Nanobody design against a methylated-DNA-protein-cysteine methyltransferase-like protein

The starting design is a 125-residue nanobody that sits with CDR2 and CDR3 against a loop and an adjoining helix of its target, a methylated-DNA-protein-cysteine methyltransferase-like protein from Gammaproteobacteria. All structures and binding outcomes described here are computed by a model rather than measured.

Target sequence: MDGGGARTPVTAKKFTDAARRREMLYAALAQVPAGKVVTYGQLAELAGLGRAARWVGTQLSNLPDDSRLPWHRVINQAGRLSVPEGSESWLEQCQRLRCEGVQVSNGRVSLPRYRWQP

Starting design: QVQLQESGGGLVQAGGSLRLSCAASGGPISKYGMGWFRQAPGKEREFVAASLRGLGVTYYADSVRGRFTISRDNAKNTVYLEMNSLKPEDTAVYYCAALANRKSTVSEPENYDFWGQGTQVTVSS

Co-folded model of the target and the binder:
């Protein structure tokens, strides 16, 4: 029976990986230019995180209220804002996108027109 | 727990102006979306304006857009409603309110967690 032991616990390595993945996400998000949008899945791929759209959504929902990261440029695959309509977050996202010249109609953004294709 | 107290109401002639204040104590307004609502006799409480936390986004009911201005001063822990071009239809008790949940609809009074006691605004013709 192989009784060899690993020195690095999986839980500790997993937490370190999560922090590094979060920084990769933030770096990719910071690159999204004004007047363009990306989807959650696209952002995950741009950040080198593979298929991580749900995880990306969770990280963005946890950003501080005064974050300067352009979370407002991230929308779902259907071209909709994912935050609840009429909520504080929804109103902020609409206003910030419109100030950047992005047309927002009933919480929808045209992905063919506005999706960033780096 | 935040406590809210409105002031600045009164009697004014149509076309006039008033500035309402909402002083907060027991907690900072920077943690909340801040709203003004109003209620005329026999009517439901209706949304007037909101000042969103963070980047200073504001939102107005159509009936007051362009005439009313909401603002906040986090250092003074106070929210303001500047009312210009007042009409008799603006006659109501005006309430200040605080919204904790960023995912709740800002125009729905039932979503607000803390309320002031209100201040009367009367606009004579």
């Amino acid at each position: 029976m192989d009784g060899g032991g690993a020195r690095t616990p999986v839980t500790a390595k997993k937490f370190t990986d999560a922090a590094r993945r979060r920084e990769m996400l933030y770096a990719a998000l910071a690159q999204v230019p004004a007047g363009k949008v990306v989807t959650y899945g696209q952002l995950a791929e741009l950040a080198g995180l593979g298929r991580a759209a749900r995880w990306v959504g969770t990280q963005l929902s946890n950003l501080p209220d005064d974050s300067r990261l352009p979370w407002h440029r991230v929308i779902n695959q259907a071209g909709r804002l994912s935050v609840p309509e009429g909520s504080e977050s929804w109103l902020e996202q609409c206003q910030r996108l419109r100030c950047e010249g992005v047309q927002v109609s009933n919480g929808r953004v045209s992905l063919p027109r506005y999706r960033w294709q780096p | 727990q935040v406590q809210l107290q409105e002031s600045g109401g009164g009697l004014v002639q149509a076309g006039g102006s008033l500035r309402l204040s909402c002083a907060a104590s027991g907690g900072p307004i920077s943690k909340y979306g801040m709203g003004w609502f109003r209620q005329a006799p026999g009517k439901e409480r209706e949304f007037v304006a909101a000042s969103l936390r963070g980047l200073g986004v504001t939102y107005y009911a159509d009936s007051v857009r362009g005439r009313f201005t909401i603002s906040r001063d986090n250092a003074k822990n106070t929210v303001y409603l500047e009312m210009n071009s007042l009409k008799p239809e603006d006659t109501a008790v005006y309430y200040c309110a605080a919204l904790a949940n960023r995912k709740s609809t800002v125009s729905e009074p039932e979503n607000y967690d803390f309320w002031g006691q209100g201040t009367q605004v009367t606009v004579s013709s």

Numbering runs sequentially along each chain and follows no antibody scheme. In CDR2, the binder's Leu52, Leu55, Val57 and Tyr59 lie along the target helix that carries Glu88, Leu91, Glu92, Gln95 and Arg96, while the binder's Arg53 forms a salt bridge with Glu88. In CDR3, Arg102 reaches the target's Asp65, Glu88, Ser89 and Glu92, and Lys103, Thr105 and Val106 follow the target loop around Pro84 and Gly86. Each design below is made from the best one so far, the incumbent, and compared with it. Mutations are always in the binder.

The first design is Tyr59→Leu, replacing a CDR2 ring that rests against the target's Leu91. The mutation is predicted to be neutral, and the starting design remains the incumbent. The leucine only grazes Leu91, which suggests that the ring's contact contributes little.

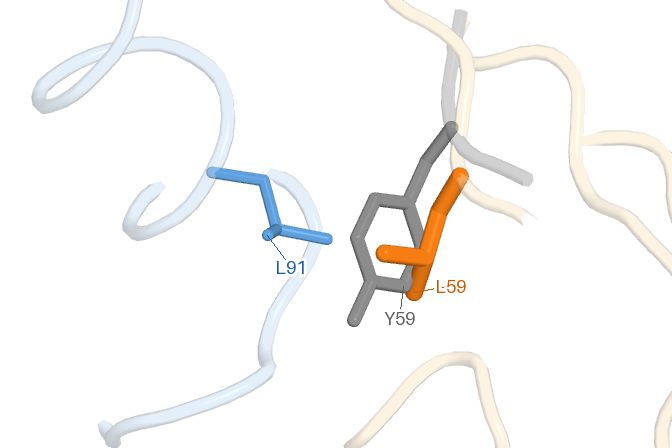
Tyr59→Leu beside the target's Leu91, with the old side chain in gray, the new one in orange and the target in blue. In every panel, a dashed line is a polar contact in that particular model; only those that persist from model to model count as bonds in the text.

Next is Gly33→Asp + Leu52→Ile. Gly33, in CDR1, lies just within reach of the target's Glu88, and Leu52 packs against Glu88 and Leu91. Computed binding goes down sharply, and the pair is dropped. The model cannot place this binder with confidence. An aspartate would bring negative charge close to Glu88, and isoleucine's branch near the backbone could fit poorly, but either mutation might be responsible.

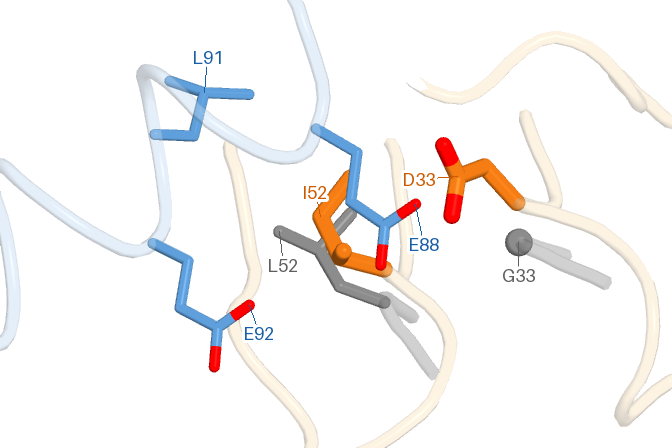
Gly33→Asp + Leu52→Ile, with the target's Glu88, Leu91 and Glu92.

Arg102→His changes a CDR3 residue that forms salt bridges with the target's Asp65, Glu88 and Glu92, backbone hydrogen bonds with Glu88 and Ser89, and a further hydrogen bond to Ser89. This design is inferior by the score and is not kept. No reliable binding mode emerges. Histidine is shorter than arginine and mostly uncharged at neutral pH, so it probably cannot engage the acidic cluster in the same way.

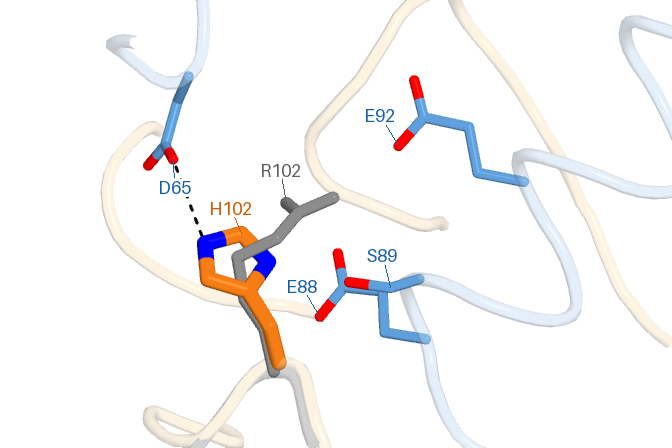
Arg102→His, with the target's Asp65, Glu88, Ser89 and Glu92.

Leu55→Met + Arg102→Glu alters the same arginine along with a CDR2 leucine that leans on the target's Arg96. The combination is computed to be strongly unfavorable and is set aside. Its position on the target is uncertain. Reversing the charge among the target's carboxylates is the likelier cause, although the methionine's effect cannot be separated out.

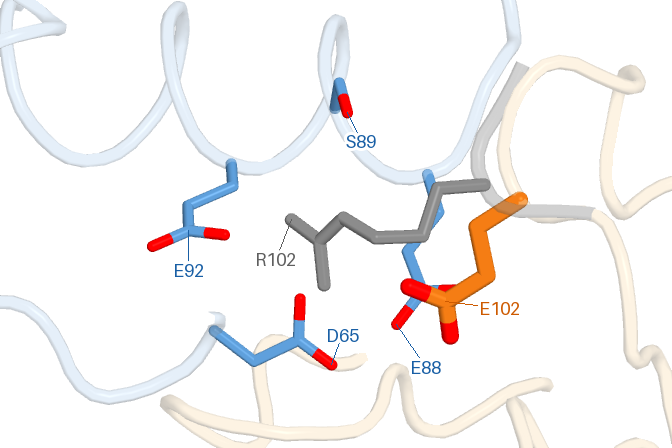
Arg102→Glu laid onto the incumbent's pose, near the target's Asp65, Glu88, Ser89 and Glu92.

Ser104→Ala removes a hydroxyl from a CDR3 residue that only skims the target's Gly86, Ser87 and Glu88. Computed binding is essentially unchanged, so the incumbent stays. Alanine makes the same marginal contacts, and the hydroxyl appears to be dispensable.

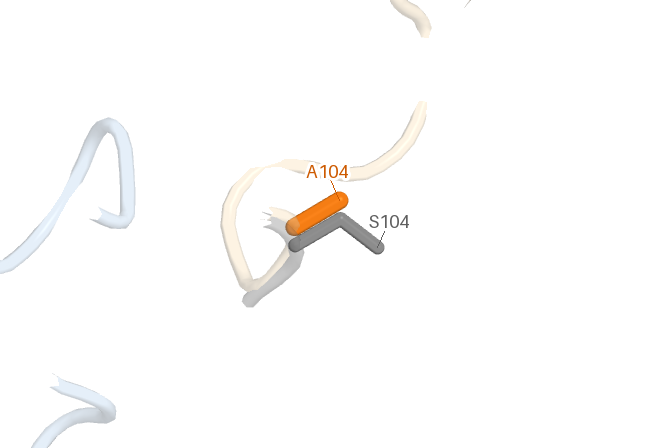
Ser104→Ala, with no target residue near enough to be drawn.

Val106→Trp enlarges a CDR3 residue that sits against the target's Glu88 and Leu91 and shares a backbone hydrogen bond with Gly86. The modelled interface deteriorates, and valine is retained. Tryptophan still hydrogen-bonds to the backbone of Gly86, but the packing with Glu88 and Leu91 is gone, and the binder's Lys103 loses its contact with the target's Pro84. The indole is probably too large for the space and shifts the loop.

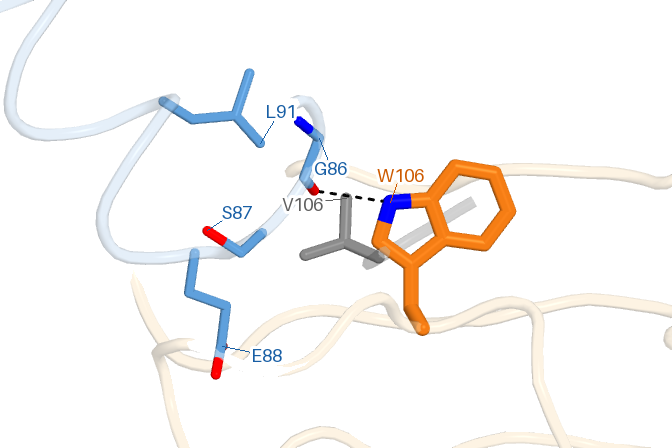
Val106→Trp, with the target's Gly86, Ser87, Glu88 and Leu91.

Arg102→Tyr puts an aromatic ring in place of the arginine that bridges to the target's Asp65, Glu88 and Glu92. The mutation is predicted to be highly deleterious and is discarded. The model settles on no dependable arrangement of the complex. Tyrosine offers length and a hydrogen bond donor but no positive charge, and its rigid ring may also be hard to accommodate.

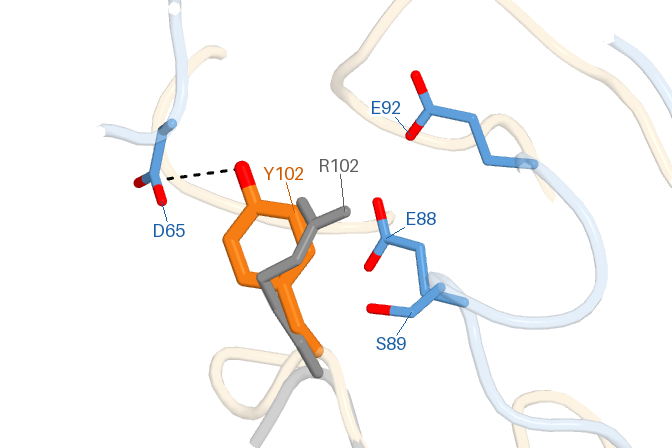
Arg102→Tyr, with the target's Asp65, Glu88, Ser89 and Glu92.

Gly33→Asn + Leu55→Glu changes the glycine near the target's Glu88 and the leucine against its Arg96. The result is far inferior by the score, leaving the incumbent in place. There is no trustworthy pose to inspect. A glutamate might seem a natural partner for Arg96, but it also adds negative charge near the target's Glu92, and asparagine may be awkward to bury beside Glu88. Neither explanation is tested separately.

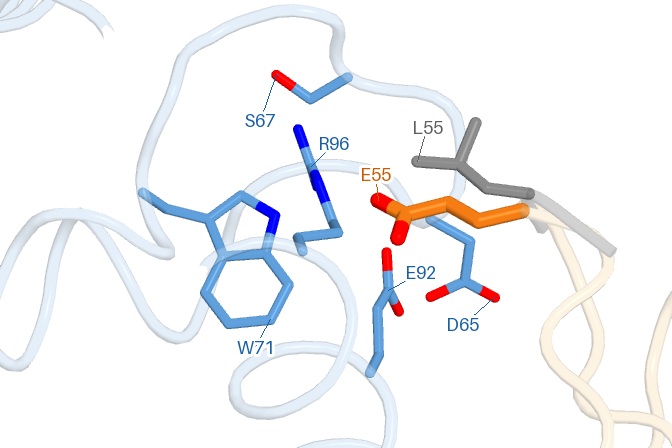
Leu55→Glu laid onto the incumbent's pose, with target residues including Asp65, Glu92 and Arg96.

Leu52→His + Leu55→Asp replaces two CDR2 leucines, the first touching the target's Glu88 and Leu91 and the second its Arg96. Computed binding falls steeply, and both leucines stay. The placement of this binder is doubtful. Plausibly the helix face is better matched by nonpolar side chains, and an added carboxylate is unwelcome near its glutamates, but the loss cannot be assigned to one position.

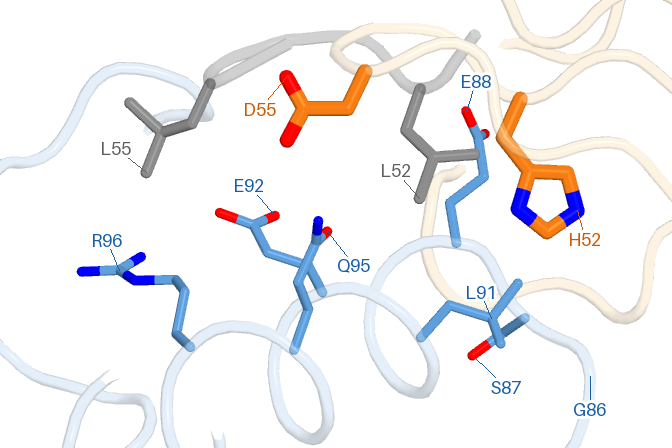
Leu52→His + Leu55→Asp, with target residues including Glu88, Leu91, Glu92 and Arg96.

Lys103→Phe exchanges a flexible, charged CDR3 side chain whose packing partner is the target's Pro84. The modelled interface improves, and this design becomes the incumbent. Phenylalanine keeps the Pro84 contact and extends to the target's Ser61, Val83 and Ser89. The lysine had no salt bridge to lose, and a flat hydrophobic ring probably covers the proline and valine more effectively.

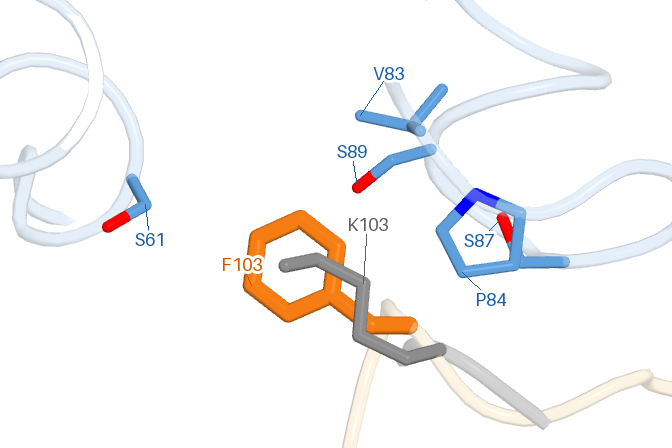
Lys103→Phe, with the target's Ser61, Val83, Pro84, Ser87 and Ser89.

With Phe103 carried forward, the next design is Arg102→Asn. In this incumbent the arginine forms salt bridges with the target's Asp65 and Glu92 and hydrogen bonds with Glu88 and Ser89. The mutation is computed to be very unfavorable and is rejected. Asparagine preserves the hydrogen bonds and the packing against Glu88, but the salt bridges disappear and the binder's Phe103 slips away from the target's Ser61. This suggests that hydrogen bonding alone is insufficient here and that arginine's charge and reach matter.

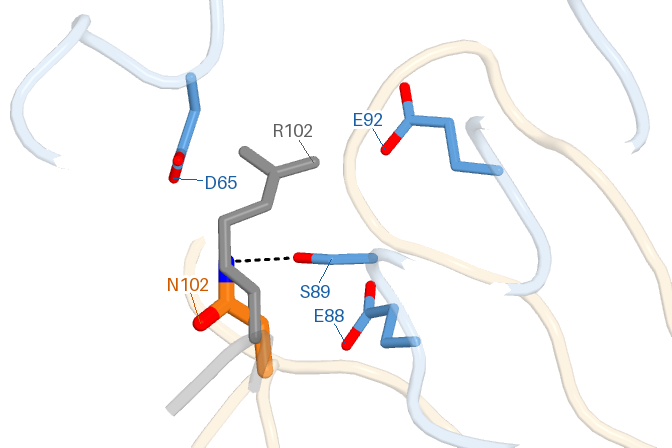
Arg102→Asn, with the target's Asp65, Glu88, Ser89 and Glu92.

Val57→Ile + Thr105→Arg makes one change in CDR2, where the valine now touches the target's Gln95, and one in CDR3, where the threonine rests on its Gly86. Computed binding goes up, and both mutations enter the incumbent. Ile57 spreads across the target's Glu92, Gln95 and Arg96. Arg105 keeps the Gly86 contact and adds a hydrogen bond to the backbone of Glu85, while Phe103 loses touch with Ser61. Fuller packing on the helix and a positive donor beside an acidic loop are both reasonable explanations, and neither mutation can take the credit alone.

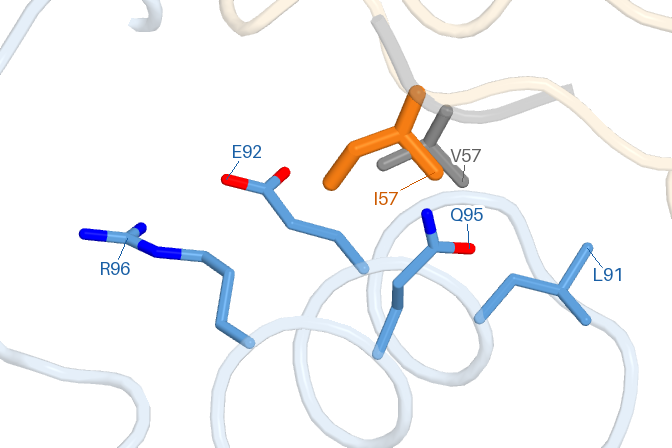
Val57→Ile, with the target's Leu91, Glu92, Gln95 and Arg96.

Arg53→Gly removes a CDR2 side chain that now forms salt bridges with the target's Asp65 and Glu88, at a position that also packs against Glu88 and hydrogen-bonds to it through the backbone. This design is markedly inferior by the score and goes no further. The model no longer finds a convincing docked position. Glycine gives up both charge and packing and may loosen the loop, so Arg53 appears to be another anchor on the acidic patch.

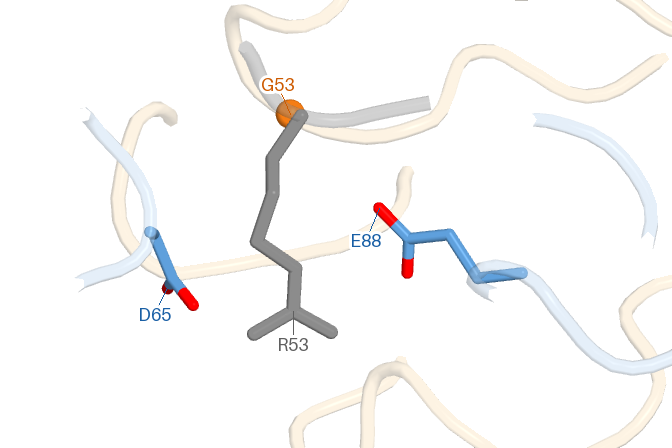
Arg53→Gly laid onto the incumbent's pose, near the target's Asp65 and Glu88.

Leu55→Ile + Arg102→Pro changes the leucine against the target's Arg96 and the arginine linked to its Asp65, Glu88, Ser89 and Glu92. The pair is predicted to be severely deleterious and is not adopted. No pose is well supported. Proline removes the positive charge and the backbone NH and constrains CDR3, which could account for the loss whatever the isoleucine does.

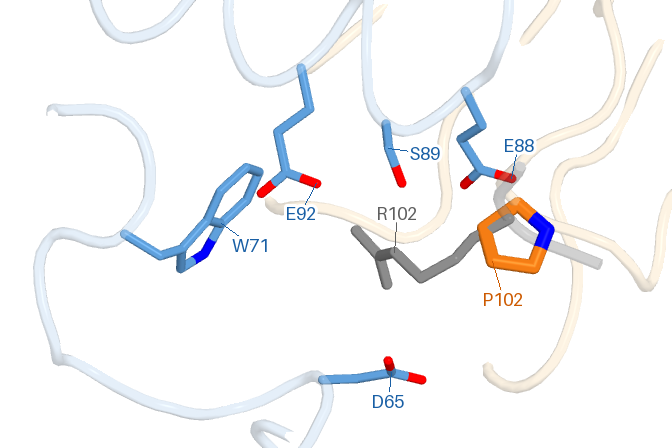
Arg102→Pro, with target residues including Asp65, Glu88, Ser89 and Glu92.

Gly33→Leu adds a side chain to the CDR1 position that has only slight contact with the target's Glu88. The modelled interface improves greatly, making this the new incumbent. Leu33 packs against Glu88, the binder's Arg102 gains a hydrogen bond to Ser89 through its backbone, and Val106 picks up contact with the target's Ser87. The leucine probably fills a gap and helps seat CDR3. The earlier aspartate and asparagine came with other mutations, but their results are consistent with a preference for nonpolar bulk here.

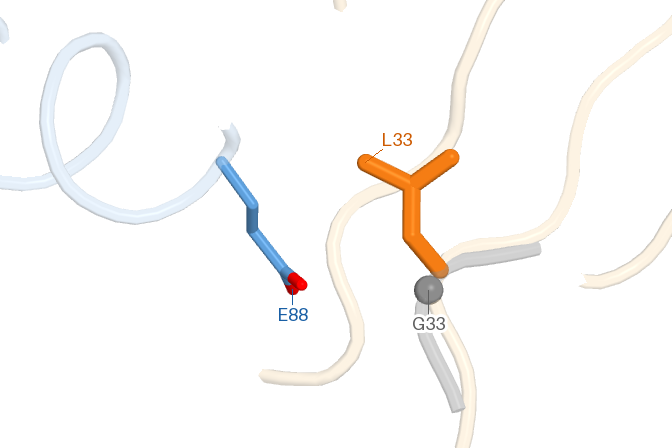
Gly33→Leu beside the target's Glu88.

Arg53→Pro + Ser104→Glu replaces the arginine paired with the target's Asp65 and Glu88 and the serine at the fringe of its Gly86, Ser87 and Glu88. Computed binding drops a long way, and neither mutation is kept. The predicted placement is unreliable. Loss of Arg53 may be enough, as it was with glycine, though the proline's rigidity and a new carboxylate near Glu88 could add to the damage.

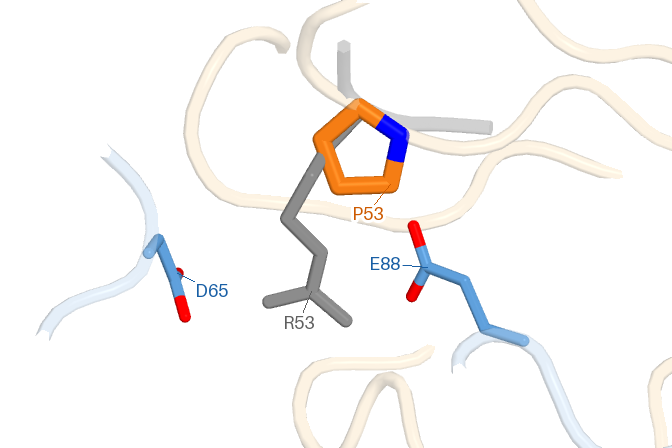
Arg53→Pro laid onto the incumbent's pose, near the target's Asp65 and Glu88.

Arg53→Asn + Arg102→Asn substitutes two arginines together. In this incumbent both form salt bridges with the target's Asp65, Arg53 also pairs with Glu88, and the backbone of Arg102 bonds to Glu88 and Ser89. The design is far inferior by the score, and the incumbent stands. The model cannot dock it with any certainty. Short neutral amides presumably leave the acidic patch without counter-charges, in line with the single mutations at these positions.

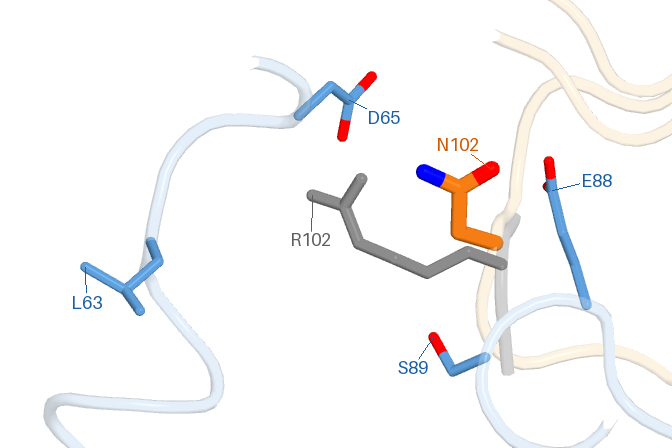
Arg102→Asn laid onto the incumbent's pose, with the target's Leu63, Asp65, Glu88 and Ser89.

Phe103→Gln + Arg105→Tyr changes the ring that currently covers the target's Ser61, Val83, Pro84 and Ser89, and the arginine that now simply rests on its Gly86. The pair is computed to be unfavorable and is left out. Gln103 keeps Pro84 and hydrogen-bonds to Ser89 but loses Ser61 and Val83, while Tyr105 lies against Glu85 and Gly86. Reduced hydrophobic coverage at 103 would fit the earlier gain from phenylalanine, although losing the charge at 105 may also contribute.

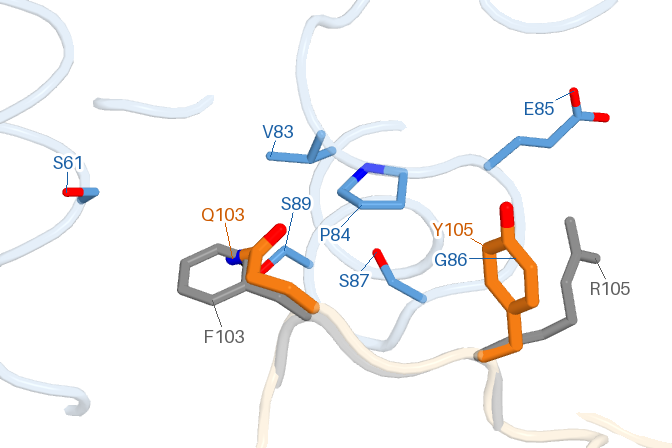
Phe103→Gln + Arg105→Tyr, with target residues including Ser61, Val83, Pro84, Glu85, Gly86 and Ser89.

The best design overall carries Gly33→Leu + Val57→Ile + Lys103→Phe + Thr105→Arg. It is far superior to the starting design by the score, and its interface is predicted with confidence.

Final design: QVQLQESGGGLVQAGGSLRLSCAASGGPISKYLMGWFRQAPGKEREFVAASLRGLGITYYADSVRGRFTISRDNAKNTVYLEMNSLKPEDTAVYYCAALANRFSRVSEPENYDFWGQGTQVTVSS

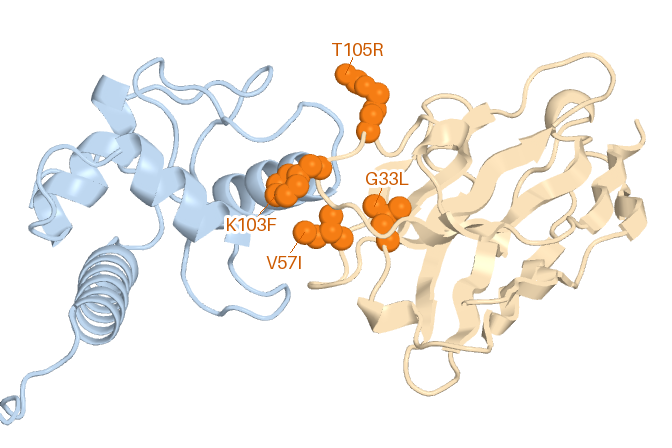
The whole final complex, with the target in pale blue, the binder in pale orange and the side chains that differ from the start as orange spheres.

For this target, the predictions favor a binder that meets the acidic patch around Asp65 and Glu88 with long, positively charged side chains and surrounds it with well-fitted nonpolar ones. The binder's Arg53 and Arg102 supply the charge, and every design that replaces either has lower computed binding. The backbone of CDR3 holds the target's Gly86, Glu88 and Ser89 through binder positions 102 and 106. The modelled packing is best with leucine at 33 against the target's Glu88, an aromatic ring at 103 over Val83 and Pro84, and a compact valine at 106 against Leu91.

Ile57 on the target helix and Arg105 on the target loop are favored as a pair. Leu52 and Leu55 are reasonable to keep, although neither is mutated alone, and binder positions 59 and 104 tolerate leucine and alanine respectively. The predictions argue against neutralizing either anchoring arginine or crowding position 106 with tryptophan. Less directly, since these changes appear only in pairs, they also argue against proline at the anchors and against adding carboxylates to face this already acidic surface.